The target is a bacterial protein containing a LexA repressor DNA-binding domain, and the sequence used may cover only one domain of it.

Target sequence: MDKYERASQAWAVLAWAARHRQTLTYQHLGQATGMHPAGIGMILDPIQDYCRDRNLPPLTVLVVQKDTGLPSSGFTAAQAVQTASDQAKVFSFDWLSYGNPQVQGLRDRAVPVIEEVPGPVS

Starting design, a 70-residue minibinder: SKEEKLFAEMIRKLEKLFEEFLKTGDEKKALQEMAQVIEDFLSKVSDKKLKKLGYRTFQQFALRVAILSQ

Co-folded model of the target and the binder:
């Protein structure tokens, strides 16, 4: 199973988490997708790019670190505010109505995978 | 321990900020001040378990503020 097939699986797990207002650790997402947590960053990159390119809420912001204790190096007050705001936007978006991208959509990132345009996200 | 006292103090500060948010509805101020509280805590504490717990606690408060503001 290649990286984009795994990214498609991860998208579905994250969309479920968003609907239930949950965050996930790298370990939990690894367990849900059958991947080692060290590999999770690679499969989140296509998801992050897809969301950015289509002005969707940044779905990958729901994945948080457990064993390092911090979201990233260089933690700042601005990053913390942005993270909370982004997570709230992700929870407020209707991912089920938007639909899950096809594997090829994640691979190319230029090809839309849904027919309905989501409302503006601010 | 000294770091456990810092953790308890951080909790009290976050609780106070959340209660102020409930009164004012000012999401931006609450999130900015809560972020300062956690940043200060993380700069003073070296214990990895306390850092992790502190950040998780901050995330819970900040997320509640952001959700209630949607």
């Amino acid at each position: 199973m290649d990286k984009y097939e795994r990214a498609s699986q991860a998208w579905a797990v994250l969309a479920w988490a968003a609907r239930h207002r949950q965050t996930l650790t790298y370990q939990h997402l690894g367990q849900a997708t059958g991947m080692h947590p060290a590999g999770i960053g690679m499969i989140l990159d296509p998801i992050q790019d897809y969301c950015r390119d289509r002005n969707l809420p940044p779905l990958t912001v729901l994945v948080v670190q457990k064993d390092t204790g911090l979201p990233s190096s260089g933690f700042t007050a601005a990053q913390a505010v942005q993270t909370a705001s982004d997570q709230a936007k992700v929870f407020s978006f209707d991912w089920l109505s938007y639909g899950n991208p096809q594997v090829q959509g994640l691979r190319d990132r230029a090809v839309p995978v849904i027919e309905e345009v989501p409302g503006p996200v601010s | 321990s000294k770091e456990e006292k810092l953790f308890a103090e951080m909790i009290r500060k976050l609780e106070k900020l959340f209660e102020e948010f409930l009164k004012t509805g000012d999401e931006k101020k609450a999130l900015q001040e809560m972020a300062q509280v956690i940043e200060d805590f993380l700069s003073k504490v070296s214990d990895k378990k306390l850092k992790k717990l502190g950040y998780r606690t901050f995330q819970q408060f900040a997320l509640r503020v952001a959700i209630l503001s949607q």

The site on the target combines a helical stretch from A77 to S92 with loop residues R21, K66 to L70, F75 and T76. Below, target residues are always identified as such, and all others belong to the binder. All structures and binding effects described here are computed, and none is measured. Each variant is compared with the reference, the best design up to that point, which is initially the starting design.

Q70->F replaces the binder's last residue, which rests against target A88. Built from the reference, this variant is predicted to be the weaker binder. It has no reliable pose, so contacts cannot explain the loss.

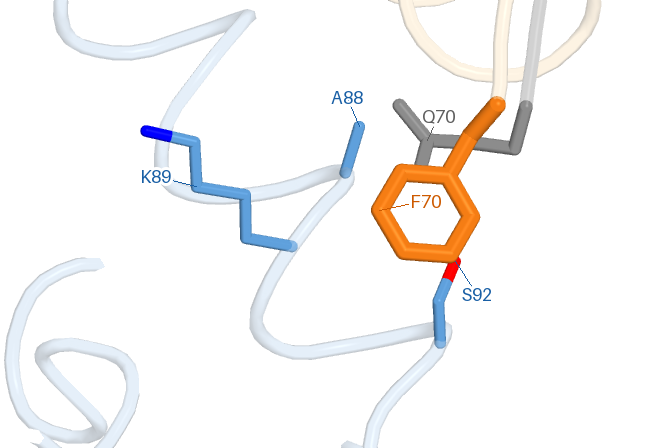
Q70->F near target A88, K89 and S92, with the old side chain gray, the new one orange and target residues blue. These views use one predicted model apiece and draw its polar contacts as dashes; some don't hold up in repeat predictions, and the text doesn't count them.

A35->I/L63->H changes a helix 2 alanine touching target A77 and a helix 3 leucine touching target Q87 and F91. Modelled binding drops. The new placement is uncertain; crowding at position 35 or added polarity at 63 could be responsible.

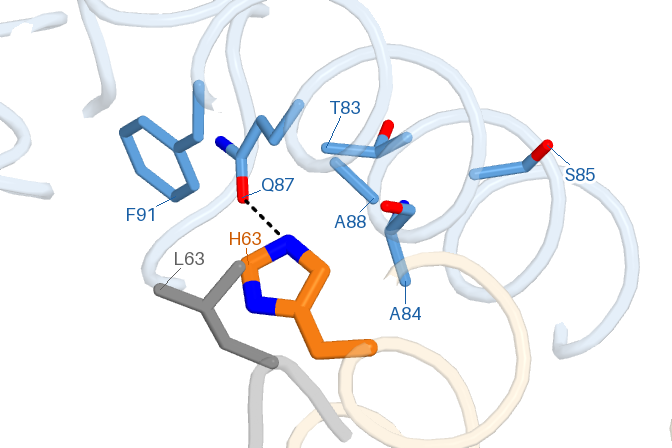
L63->H near target A84, Q87, A88 and F91.

F58->D/L63->W alters two helix 3 residues, F58 against target A80 and L63 against target Q87 and F91. The pair is expected to leave the binder holding less tightly. No dependable complex emerges, but putting a carboxylate in a nonpolar contact is plausibly costly, and tryptophan may be too large.

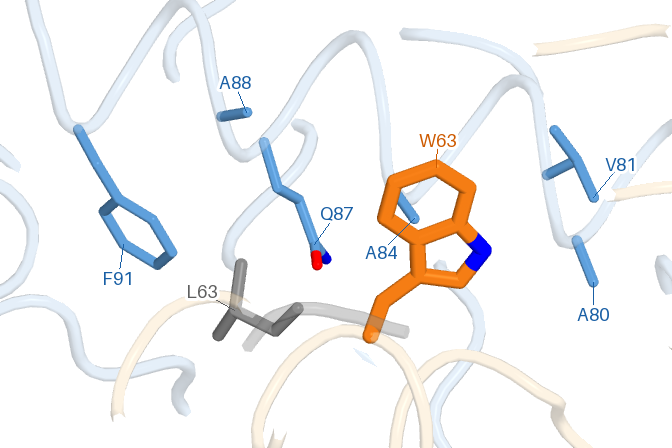
L63->W near target A84, Q87, A88 and F91.

E39->S/K52->D replaces a glutamate that hydrogen-bonds to the backbone of target A77 and a lysine that forms a salt bridge with target D67. After these substitutions, predicted binding is looser. The pose is unresolved, though both polar links are probably lost.

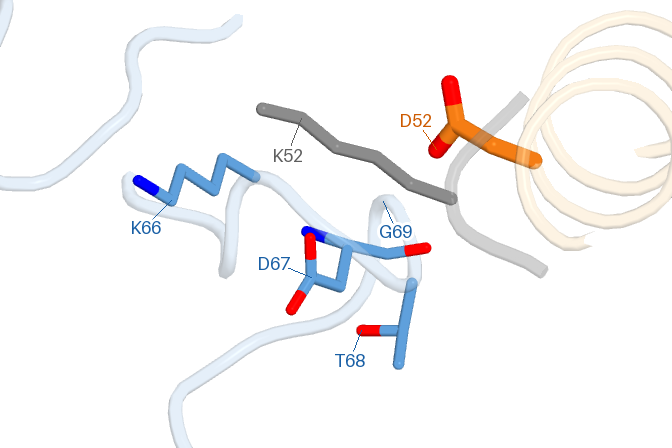
K52->D beside target K66, D67, T68 and G69.

A62->G removes a helix 3 methyl group that only grazes target A84. The variant is computed to be a weaker binder than the reference. Its contacts cannot be assigned with confidence, but with so little contact to lose, glycine's tendency to destabilize helices is a reasonable explanation.

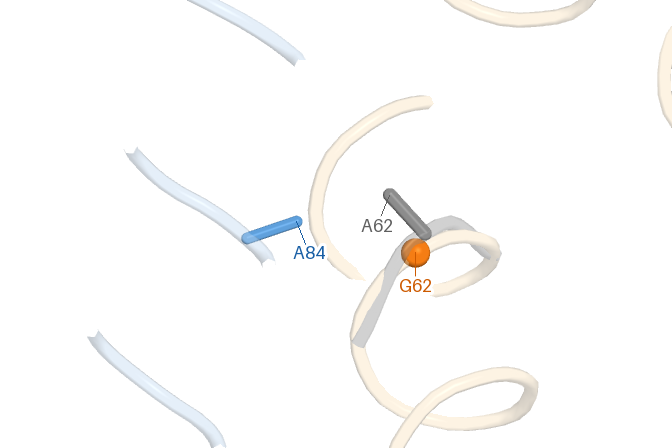
A62->G near target A84, with the variant laid onto the earlier design's pose.

L31->I reshapes a helix 2 side chain lying against target V81. Binding falls in the model. No trustworthy pose is available, although branching closer to the backbone may suit the helix or this contact less well.

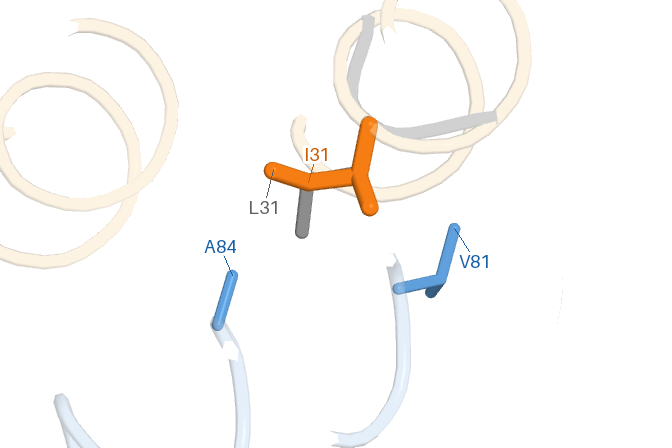
L31->I near target V81 and A84, overlaid on the earlier design's pose.

Q70->W puts an indole in place of the terminal amide side chain touching target A88. The substitution is predicted to leave the binder less tightly bound. The geometry is again uncertain, but together with phenylalanine, the result suggests that large aromatics suit this end poorly.

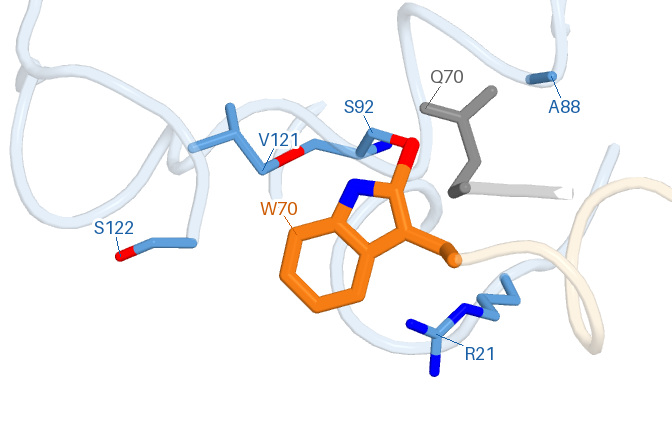
Q70->W near target R21, A88 and S92.

K52->D, now alone, reverses the charge on the helix 3 partner of target D67. After this change, the design is expected to bind more loosely. Although no clear pose results, trading a salt bridge for repulsion between carboxylates would account for both variants carrying D52.

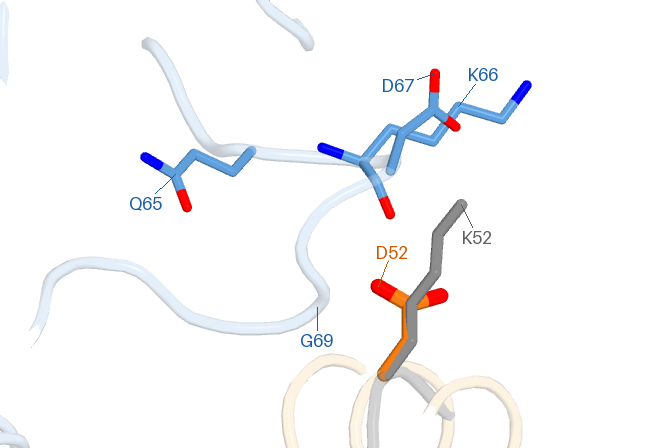
K52->D near target K66, D67 and G69, overlaid on the earlier design's pose.

A35->S/L53->K changes the alanine against target A77 and a helix 3 leucine with no lasting target contact. This variant is predicted to be by far the stronger binder and becomes the reference. S35 only brushes target A77 and V81, and K53 makes no regular contact. Elsewhere, Y55 gains packing and a hydrogen bond to the backbone of target T76, and R56 bonds to the backbone of target D67. E39 loses its hydrogen bond, L63 leaves target Q87, and I67 leaves target R21. The benefit may therefore come from a resettled interface, and neither substitution can be credited alone.

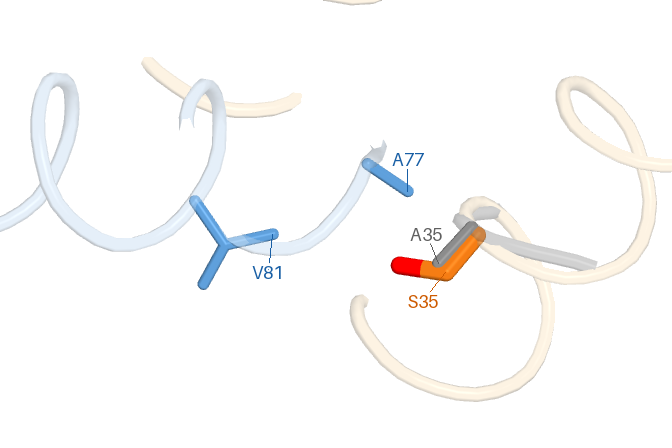
A35->S near target A77 and V81, with the old binder laid onto the new pose.

L31->E/S35->T replaces the leucine on target V81 and the serine skimming target A77 and V81. Modelled binding declines. E31 still meets target V81 and T35 sits against target A77, but R56 loses a hydrogen bond to the backbone of target K66. A charge against valine is probably unfavorable, and threonine's extra methyl may contribute.

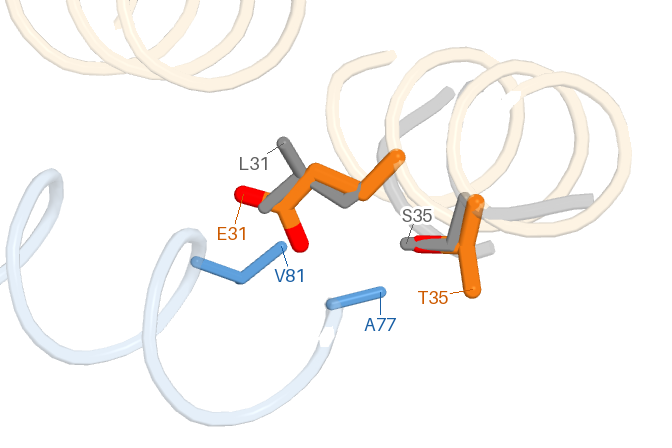
L31->E/S35->T beside target A77 and V81.

R56->A/L63->I removes the arginine bonded to the backbone of target K66 and D67 and reshapes the leucine on target A84 and F91. The pair is predicted to leave the binder holding far less tightly. A56 scarcely reaches target T68, while I63 keeps target A84 but exchanges target F91 for Q87. Y55 loses target L70, and Q70 gains a hydrogen bond to target S92. Losing both the loop bonds and the aromatic contact may explain the large drop.

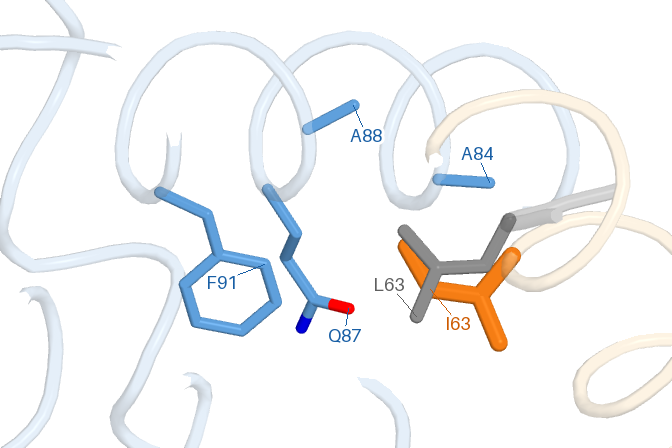
L63->I near target A84, Q87, A88 and F91.

Y55->F/A66->L changes two helix 3 residues. Y55 touches target L70, F75, T76 and A80 and bonds to the target T76 backbone, while A66 touches target A84. Afterward, the design is expected to bind about as before, and the reference stands. F55 keeps the packing without the hydrogen bond, and L66 adds target S85. The L31 contact with target V81 and the R56 bond to target D67 disappear, so gains and losses may cancel.

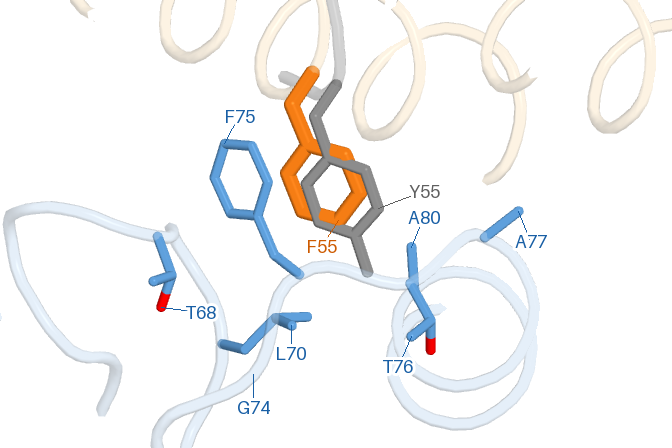
Y55->F among target L70, F75, T76 and A80.

S35->W/E39->Q alters the serine lightly touching target A77 and V81 and the glutamate resting on target A77. Against the reference, this variant is computed to be much the weaker binder. It cannot be placed reliably. Tryptophan may not fit against the target helix, although the lost charge could also matter.

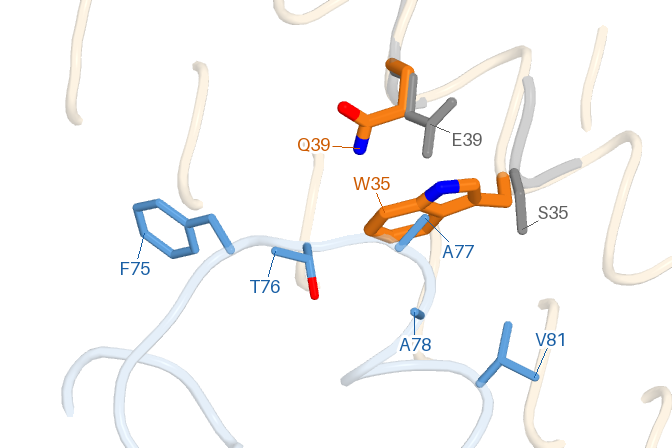
S35->W/E39->Q near target T76, A77 and V81, overlaid on the earlier design's pose.

R56->V replaces the helix 3 arginine that hydrogen-bonds to the backbone of target K66 and D67. Binding holds roughly steady in the model, and the reference keeps arginine. V56 lies against target T68, a contact that may compensate for the missing bonds in this background.

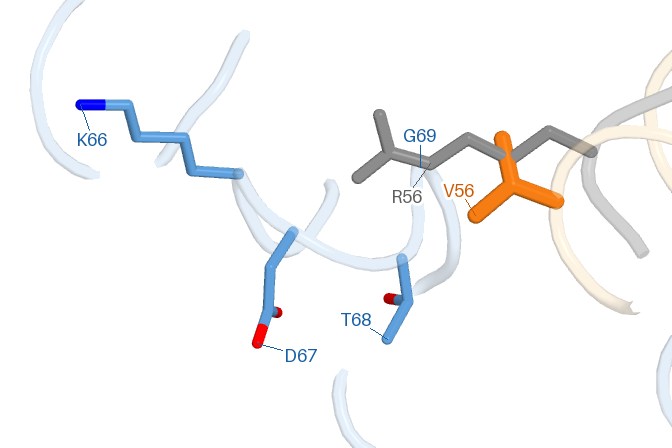
R56->V beside target K66, D67, T68 and G69.

S35->V/I67->E changes the serine at the edge of target A77 and V81 and a helix 3 isoleucine on target A88 and F91. The pair is expected to leave the binder far less tightly bound. V35 presses on target A77 and V81, E67 forms a salt bridge with target R21, and A66 loses target A84. The new charge pair apparently cannot offset lost nonpolar packing, extra bulk at position 35, or both.

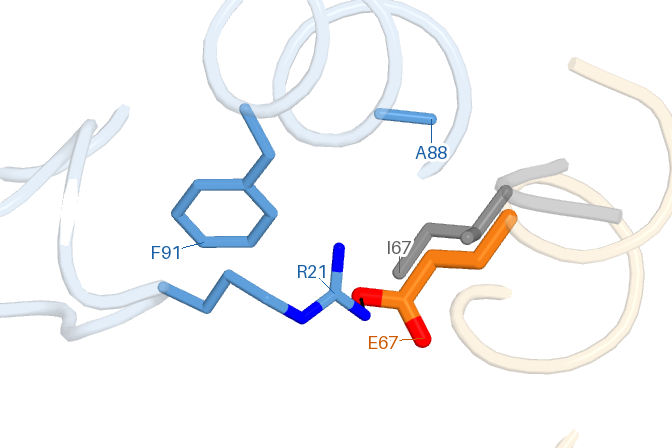
I67->E near target R21, A88 and F91.

Y55->M replaces the tyrosine that touches target L70, F75, T76 and A80 and bonds to the target T76 backbone. After this substitution, predicted binding is tighter, and the variant becomes the reference. M55 retains target L70, F75 and T76. K52 gains contact with target T68, F58 reaches target V81, and Q70 bonds to the backbone of target A88, while R56 loses its bond to target D67. A slimmer, flexible side chain may let helix 3 settle better.

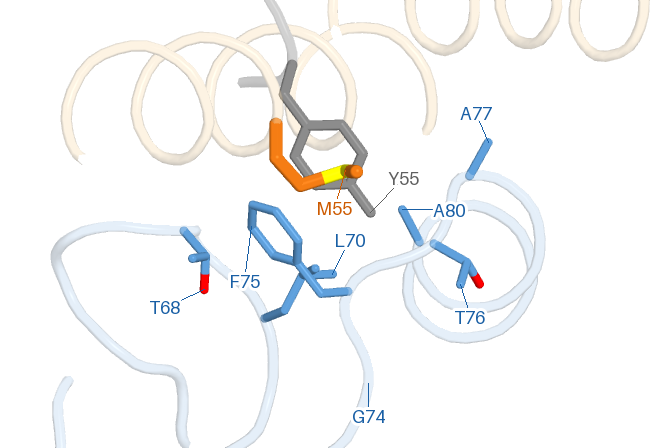
Y55->M among target L70, F75, T76 and A80.

Q59->A shortens a helix 3 glutamine that touches target L70 and A80 and hydrogen-bonds to target Q87. The variant is predicted to be the stronger binder and is carried forward as the reference. A59 touches only target L70, K52 loses target F75, and M55 loses target L70 and F75. These contacts do not explain the gain, though alanine's helix preference or the removal of a partly buried amide might.

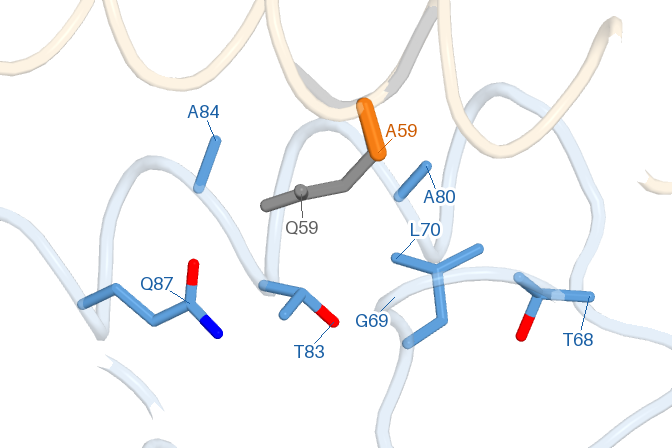
Q59->A near target L70, A80, A84 and Q87.

R56->V is now made alongside M55 and A59, where the arginine bonds to the backbone of target K66 and touches target T68. Modelled binding drops. V56 keeps only the contact with target T68. Since the same substitution is about neutral in the earlier background, the hydrogen bond may matter more once Y55 and Q59 no longer supply theirs.

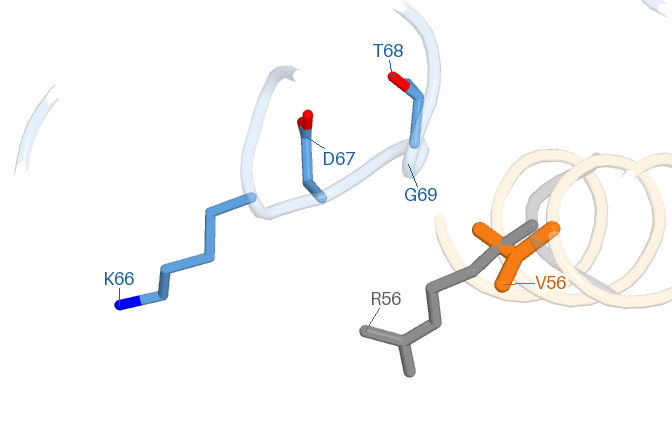
R56->V beside target K66, D67, T68 and G69.

S1->N changes the binder's first residue, which has no persistent contact with the target. It is predicted to leave the binder holding about as tightly, and the reference is unchanged. N1 also stays clear of the target, which probably explains the result.

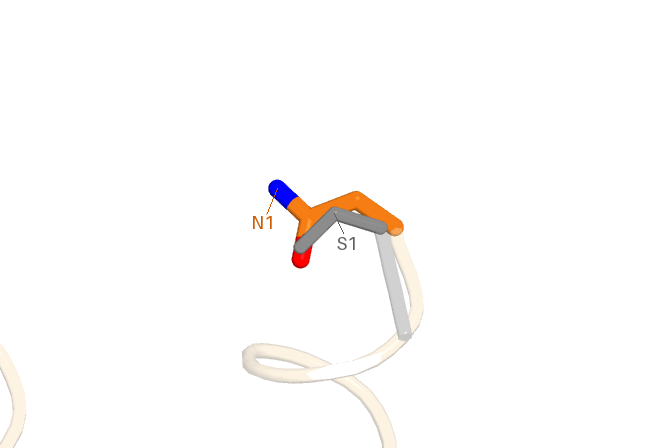
S1->N, with no target residue close enough to be drawn.

The best design overall carries A35->S/L53->K/Y55->M/Q59->A and is predicted to bind far better than the starting design, with a confidently modelled interface.

Final sequence: SKEEKLFAEMIRKLEKLFEEFLKTGDEKKALQEMSQVIEDFLSKVSDKKLKKKGMRTFAQFALRVAILSQ

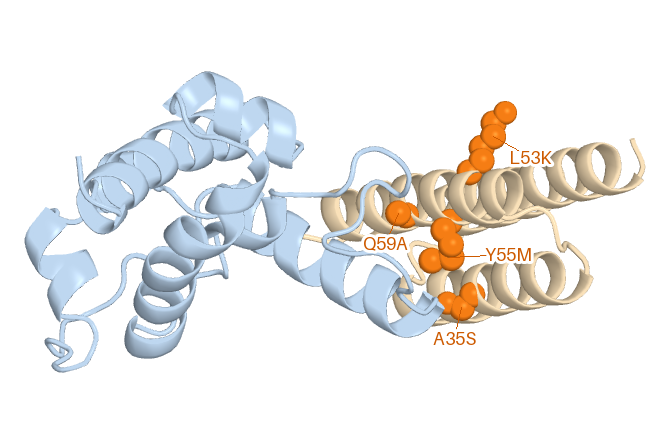
The whole final complex, with the target pale blue, the binder pale orange and side chains that differ from the start as orange spheres.

The predictions favor a largely nonpolar face against the target helix, supplied mainly by binder helix 3. F58 covers target A77, A80 and V81, L63 spans target A84 and F91, A66 meets target A84, and I67 meets target F91. Helix 2 adds L31 on target V81 and E39 on target A77, while the terminal Q70 rests on target A88. At the target loop, long basic side chains are favored, with K52 pairing with target D67 and R56 bonding to the backbone of target K66. Methionine is preferred to tyrosine at position 55, and alanine to glutamine at 59, even though each gives up a hydrogen bond. Serine at 35 and lysine at 53 are supported only as a pair.

The predictions disfavor aspartate at 52, glycine at 62, isoleucine at 31, large aromatics at 70 and, once M55 and A59 are present, valine at 56. More tentatively, because the evidence comes from paired substitutions, they argue against side chains larger than serine at 35, against replacing L63, and against acidic residues at the nonpolar contacts made by positions 31, 58 and 67.